The site on the DUF6894 domain-containing protein from Chelatococcus posed a problem of mixed chemistry. Aromatic and aliphatic side chains lay among acidic ones, so a binder had to cover nonpolar surface without stranding charges away from water. The binder here was a nanobody, and each step made one or two substitutions in the parent, the best design up to that point. Nothing was assayed: all structures and effects on binding were computed.

Target sequence: MRYYFHLSTGREIVLDDCGLERSDLDEVRIEVMQAIEELRDENPFANWDGWRFDVTDATGSRLFSVFLTTPLH

Starting nanobody: QVQLQESGGGLVQAGGSLRLSCAASAAIFIFSTMGWYRQAPGKERAAAAAASRGGDTTAADSVKGRFTISRDNAKNTVYLQMNSLKPEDTAVYYCAAEREFIFPKTYWGQGTQVTVSS

The two are predicted to dock like this:
């Protein structure tokens, strides 16, 4: 299934027009959490308030959302 | 701190073939155009081939028709199939991931040596 990784910054939306093929949604959830961890590690002083990934299918239906401020494990 | 891992380099005779592989972390792979660059002795690093997130590919004129890039999204791996190798293809080959949004950044592998003997 193709998943689309849109980013909302609170002031603008960066749309993913390519998407990526993955086998299931649980894999996608794990990958998004890893991406958030990496972004926060690379930018330790950034203010992520209001920043959010919106993951959709090809129709634009939202499958889940994660704020970049989410607690990491 | 290995975020991209190249493999498959080595010594091969002119006219031969090699397949390079580059495995990336999922976080890097899902946001990046993947590519291969090469640096011959005494030369600047130059682009060889790239594969976009959507699957479009490009290749430098010097390798067009001989090198094929492919992208396996399920394995977070990009490959470079190198055919009809020439001594001029001798270089260190680097995998690269170009994150296109969210603070754009390029990640580089450590490089793998390809040597083509005449």
């Amino acid at each position: 299934m193709r998943y689309y990784f849109h980013l909302s910054t609170g002031r603008e939306i960066v749309l993913d027009d390519c998407g990526l093929e993955r086998s299931d949604l649980d894999e996608v959830r794990i990958e998004v959490m890893q991406a958030i961890e990496e972004l926060r590690d690379e930018n330790p002083f950034a203010n992520w308030d209001g920043w959010r990934f919106d993951v959709t299918d090809a129709t634009g239906s939202r499958l889940f959302s994660v704020f970049l401020t989410t607690p990491l494990h | 701190q290995v975020q991209l891992q190249e493999s498959g380099g080595g010594l091969v005779q002119a006219g031969g073939s090699l397949r390079l592989s580059c495995a990336a972390s999922a976080a890097i792979f899902i946001f990046s155009t993947m590519g291969w660059y090469r640096q011959a002795p005494g030369k600047e690093r130059a682009a060889a081939a790239a594969a976009s997130r959507g699957g479009d590919t490009t290749a430098a004129d010097s390798v067009k028709g001989r090198f094929t890039i492919s992208r396996d999204n399920a394995k977070n791996t990009v490959y470079l199939q190198m055919n009809s190798l020439k001594p001029e293809d001798t270089a260190v080959y680097y995998c690269a991931a170009e994150r296109e949004f969210i603070f754009p950044k390029t990640y580089w592998g450590q490089g793998t040596q390809v040597t083509v003997s005449s």

Residues are numbered sequentially along each chain, not by an antibody scheme.

## Step 1: F101Y

In the nanobody's CDR3, F101 rested against target V14. With F101Y, predicted binding moved in neither direction, and the parent stayed. The tyrosine added a hydrogen bond to the backbone of target F5 and contact with D16, while binder A27 lost target Q34. The new bond may only have repaid the cost of desolvating a hydroxyl.

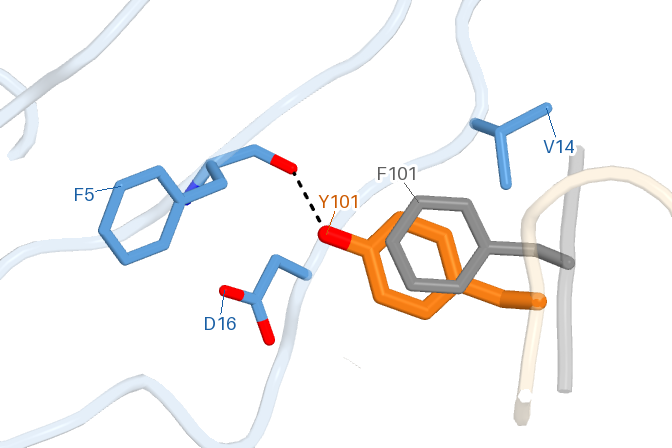
F101Y beside target F5, V14 and D16, with the old side chain gray, the new one orange and target residues blue. Dashes in these pictures mark polar contacts in a single prediction; a bond that most other predictions lack is treated as absent in the text.

## Step 2: I102P

CDR3 residue I102 lay against a nonpolar cluster of target L7, L39 and F53. The I102P variant was expected to bind on par with the parent and was not adopted. Proline reached only L39. Elsewhere, binder S25 gained a hydrogen bond to target E38, while A27 and I30 lost target Q34 and E31, respectively. Gains and losses may have cancelled.

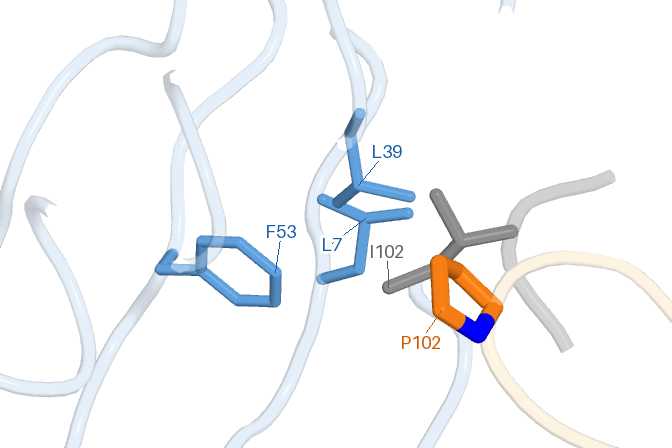
I102P with target L7, L39 and F53.

## Step 3: F103E

F103, also in CDR3, packed against target loop residues N43, W48 and W51. In the prediction, F103E engaged the target less strongly than the parent did. No reliable pose emerged, but a carboxylate would be a poor partner for two tryptophan rings on an already acidic protein.

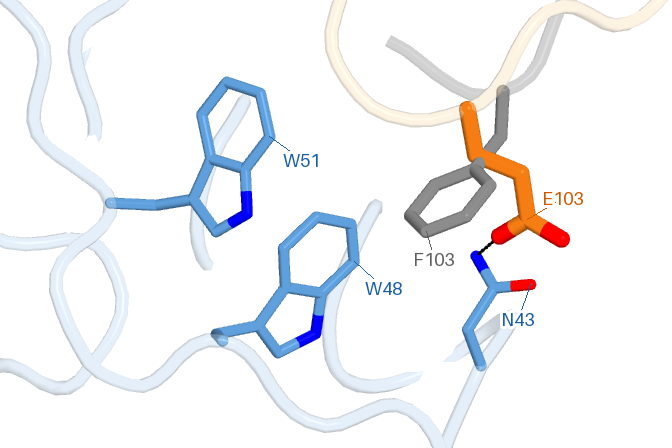
F103E near target N43, W48 and W51.

## Step 4: F101Y+F103L

This pair replaced the CDR3 phenylalanines that met target V14 and the N43, W48 and W51 patch. Binding would probably be improved, and the variant became the parent. Y101 again bonded to the target F5 backbone and touched V14 and D16; L103 kept both tryptophans but released N43. Since F101Y alone had been neutral, the gain pointed to leucine, perhaps a better fit against the rings, acting alone or together with the tyrosine.

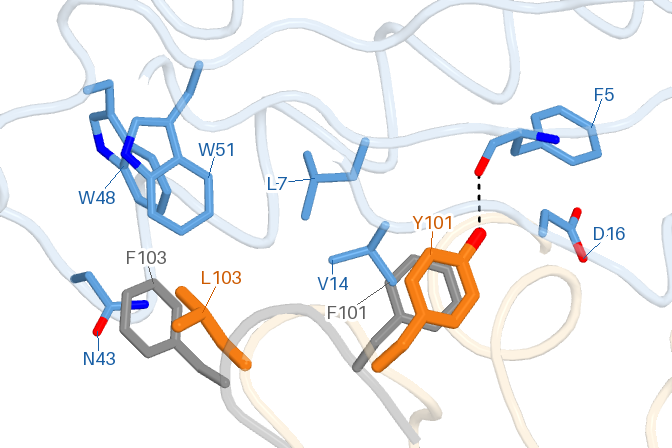
F101Y+F103L among target F5, L7, V14, D16, N43, W48 and W51.

## Step 5: R53W+Y107H

R53 in CDR2 formed a salt bridge with target D16, while Y107 in CDR3 lay against target E42 and hydrogen-bonded to it. The likely result of R53W+Y107H was far worse binding, with no dependable pose. Tryptophan could not replace the ion pair, but the two substitutions' effects could not be separated.

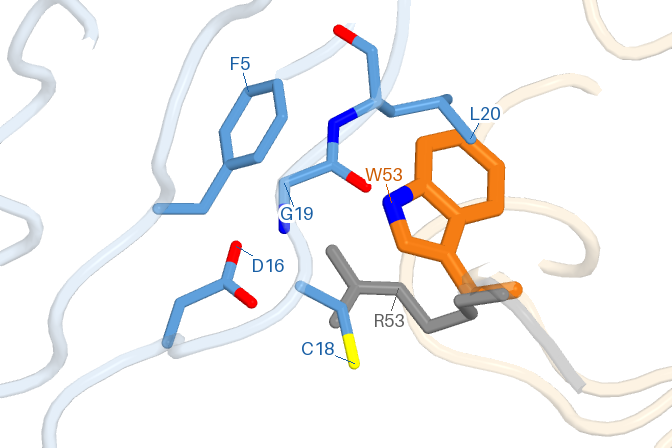
R53W, overlaid on the parent's pose, with target F5, D16, C18, G19 and L20.

## Step 6: R53A

R53A changed only the binder's partner for target D16. With alanine in place, predicted affinity was far lower, and the complex could not be placed with confidence. Removing this arginine was thus enough for a large loss, presumably because the aspartate was left without its countercharge.

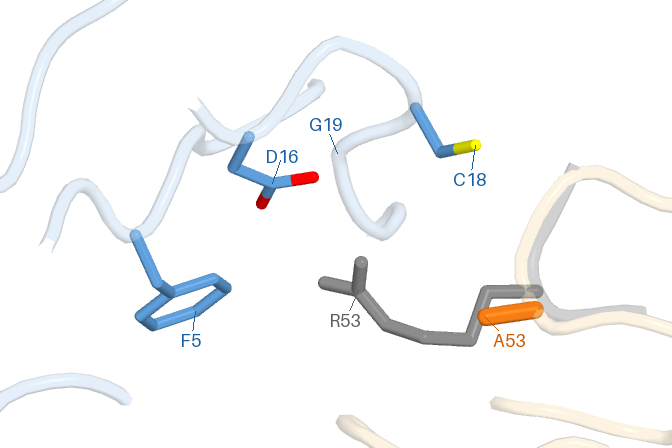
R53A on the parent's pose, near target F5, D16, C18 and G19.

## Step 7: I30L+Y101G

I30 in CDR1 touched target L20, and Y101 held the target F5 backbone, V14 and D16. For I30L+Y101G, predicted binding went sharply downward, and the pose was uncertain. Glycine removed the ring and its hydrogen bond and probably loosened CDR3, though leucine's different branching may also have contributed.

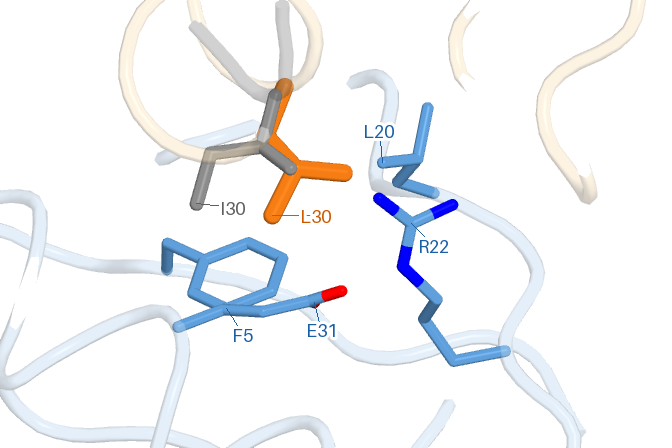
I30L, superimposed on the parent's pose, with target F5, L20, R22 and E31.

## Step 8: R53K

R53K put a different cation at the binder's salt bridge with target D16. The variant was expected to bind far more weakly than the parent, and no trustworthy pose was found. Charge alone evidently did not suffice. The site probably needed arginine's reach and flat guanidinium group, which can give a carboxylate two hydrogen bonds.

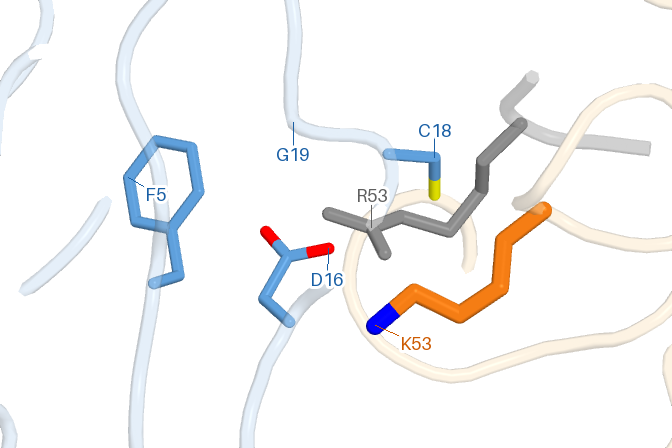
R53K near target F5, D16, C18 and G19.

## Step 9: I102S

Binder I102 still covered target L7, L39 and F53. As modelled, I102S engaged the target far less strongly and lacked a convincing pose. Small, polar serine would leave the cluster uncovered, whereas the proline tolerated earlier had at least offered a nonpolar ring.

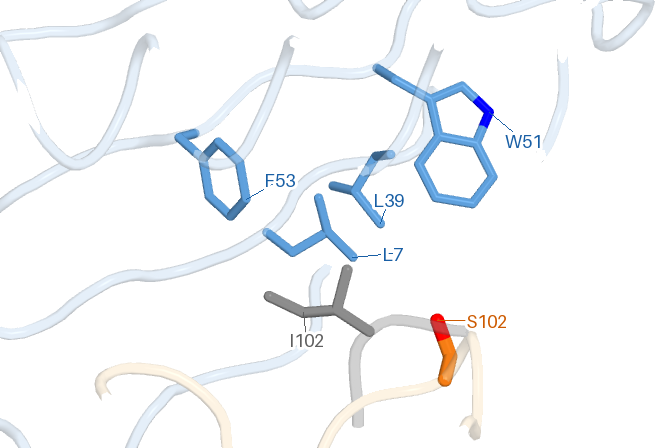
I102S placed on the parent's pose, with target L7, L39, W51 and F53.

## Step 10: I30F

I30F exchanged the CDR1 isoleucine touching target L20 for an aromatic residue. Binding would probably be compromised, and the parent was retained. Without a reliable pose the cause was uncertain, although a broad, rigid ring may have fitted the space poorly.

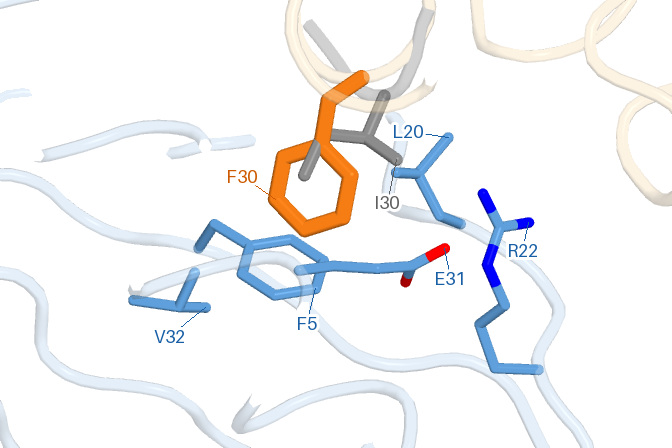
I30F among target F5, L20, R22, E31 and V32.

## Step 11: I30M

I30M altered the same contact with target L20. The likely result was far better binding, and this variant became the parent. Methionine reached target F5, L20, E31 and V32, spanning strands and helix. The backbones of binder A26 and A27 gained hydrogen bonds to target E38, and binder N73 gained one to the target E21 backbone. A flexible, unbranched chain apparently entered where isoleucine and phenylalanine could not, letting CDR1 settle.

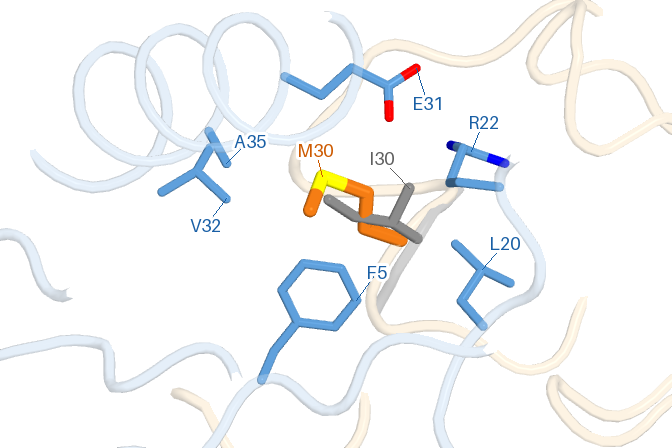
I30M with target F5, L20, R22, E31, V32 and A35.

## Step 12: F29P+G54A

F29 in CDR1 only grazed target R22, and G54 in CDR2 made marginal contact with target R2 and C18. Once both were substituted, predicted affinity was far lower and the pose unresolved. Such faint contacts did not explain the loss. Either substitution could have distorted its loop, since both restrict the backbone.

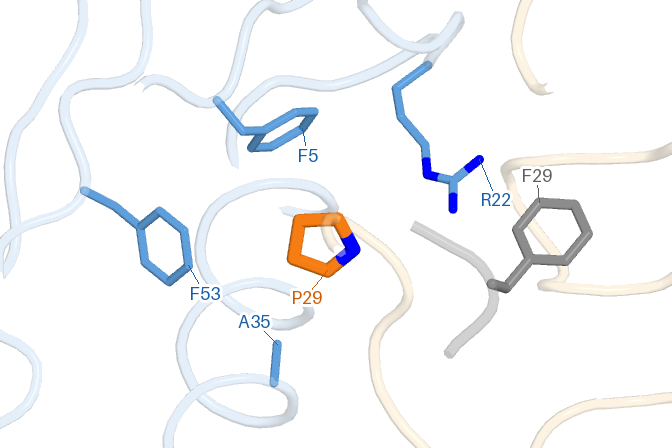
F29P, laid over the parent's pose, with target F5, R22, A35 and F53.

## Step 13: K105R

K105 in CDR3 had paired with target E42 at the start but had no steady partner in this parent. K105R left predicted binding about level and was not carried forward. Arginine merely brushed E42, suggesting a position that faced mostly solvent.

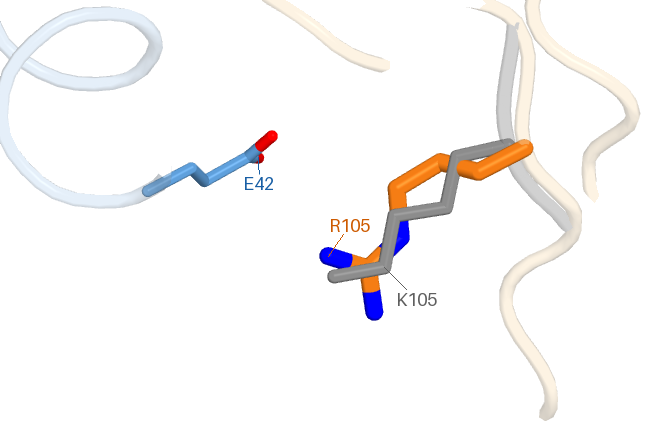
K105R beside target E42.

## Step 14: I102P

I102P returned in the current parent, where isoleucine again contacted target L7, L39 and F53. This time, weaker binding was expected. Proline kept L39 and F53 but lost L7; the bond from binder A26 to target E38 and the contact of binder Y101 with target D16 also disappeared. Unlike in step 2, no new bond offset the losses, which may explain the difference.

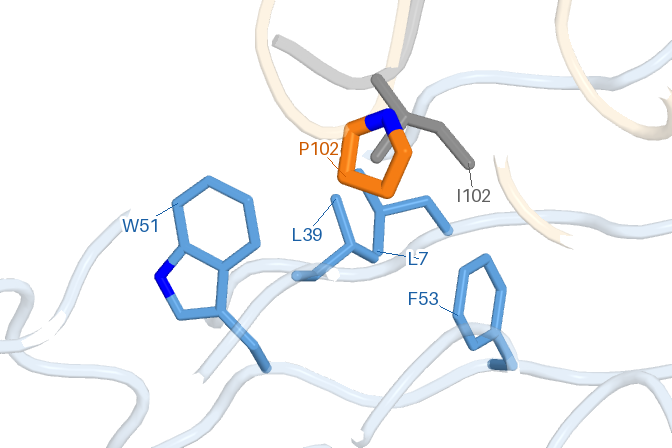
I102P with target L7, L39, W51 and F53.

## Step 15: F31W

F31 in CDR1 sat against the target's aromatic pair, F5 and F53. The F31W variant was computed to engage the target far less strongly. Tryptophan kept both partners, but binder A26 and A27 lost their backbone bonds to target E38, and M30 lost target E31. The larger ring probably pushed CDR1 off the helix.

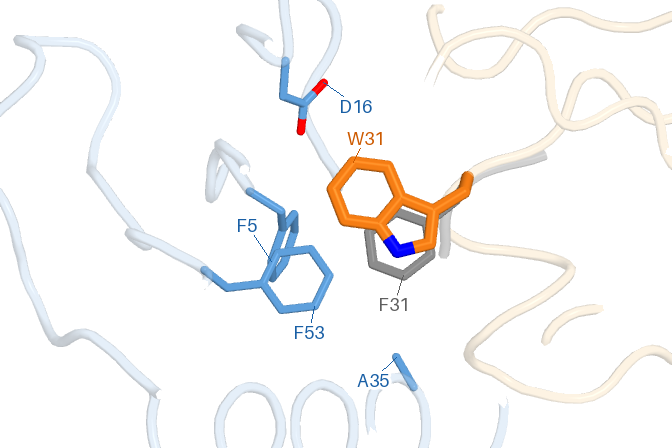
F31W near target F5, D16, A35 and F53.

## Step 16: Y107F

Y107F removed the hydroxyl from a CDR3 residue that hydrogen-bonded to target E42. Binding would probably be improved, and the variant became the parent. Phenylalanine scarcely met E42, so the contacts did not explain the gain. An exposed hydrogen bond may have been worth little against competition from water.

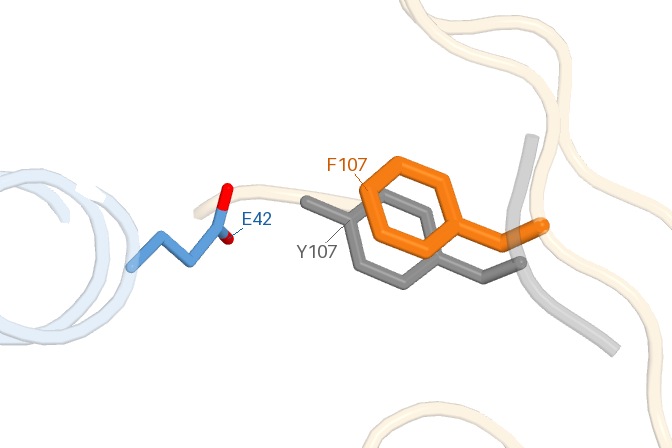
Y107F beside target E42.

## Step 17: F31Y

F31Y added a hydroxyl to the binder ring that met target F5 and F53. Far worse binding was the likely outcome, and no credible pose was obtained. Taken with F31W, this suggested a snug nonpolar pocket with no room for extra bulk or a polar group.

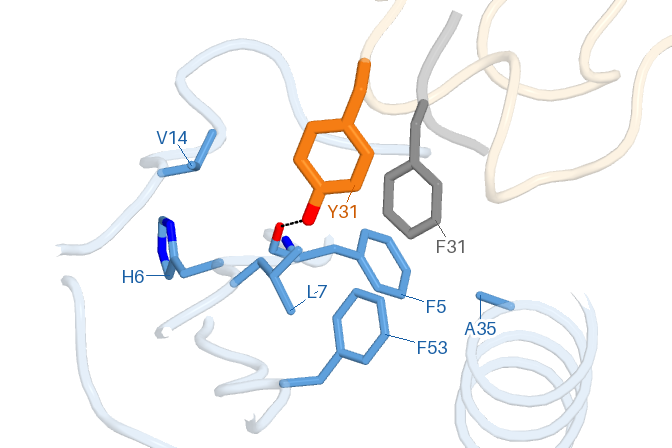
F31Y among target F5, H6, L7, V14, A35 and F53.

## Step 18: F29D+L103T

Binder F29 skimmed target R22, while L103 rested on target W48. With F29D+L103T in the sequence, predicted affinity was far lower and the pose undetermined. Aspartate may have disturbed CDR1, or threonine may have covered the tryptophan poorly; neither was tried alone.

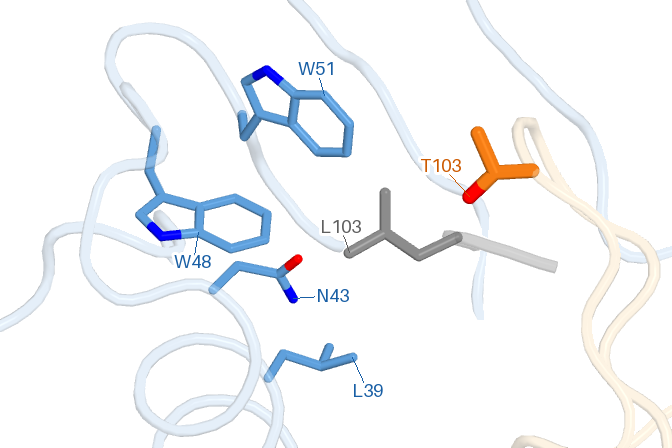
L103T, mapped onto the parent's pose, with target L39, N43, W48 and W51.

## The resulting design

The best design carried I30M+F101Y+F103L+Y107F. It was predicted to bind far better than the start, with a confidently modelled interface.

Final nanobody: QVQLQESGGGLVQAGGSLRLSCAASAAIFMFSTMGWYRQAPGKERAAAAAASRGGDTTAADSVKGRFTISRDNAKNTVYLQMNSLKPEDTAVYYCAAEREYILPKTFWGQGTQVTVSS

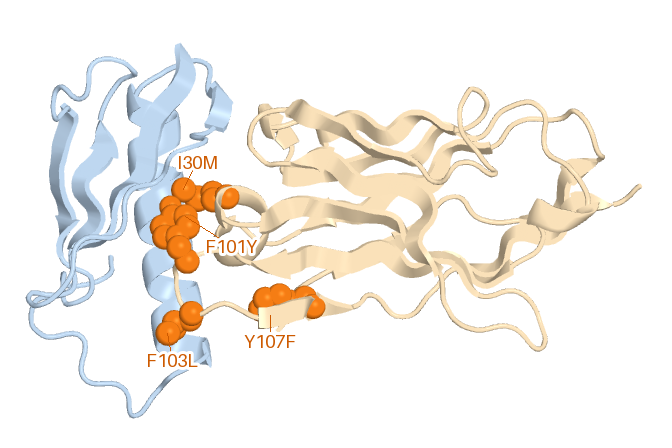
The final complex, with the target pale blue, the binder pale orange and side chains that differ from the start as orange spheres.

The predictions favored nonpolar side chains of the proper shape at the center: flexible methionine at binder position 30, reaching target F5, L20, E31 and V32; phenylalanine at 31, against target F5 and F53; isoleucine at 102, over target L7, L39 and F53; and leucine at 103, on target W48. Either phenylalanine or tyrosine served at 101, and phenylalanine was preferred at 107.

Around this core, the models called specifically for arginine at binder position 53, opposite target D16. The favored pose also paired binder R99 with target E42, binder S25 and the A26 and A27 backbones with target E38, and framework N73 and N76 with target R22, though none of these positions was varied.

The predictions argued against larger rings at binder position 31, phenylalanine at 30, serine or proline at 102, glutamate at 103, and even lysine at 53. Changes at 29 and 54 were seen only in unfavorable pairs and warranted caution. Overall, close nonpolar fit and one well-shaped salt bridge appeared to count for more than added polar contacts at the rim.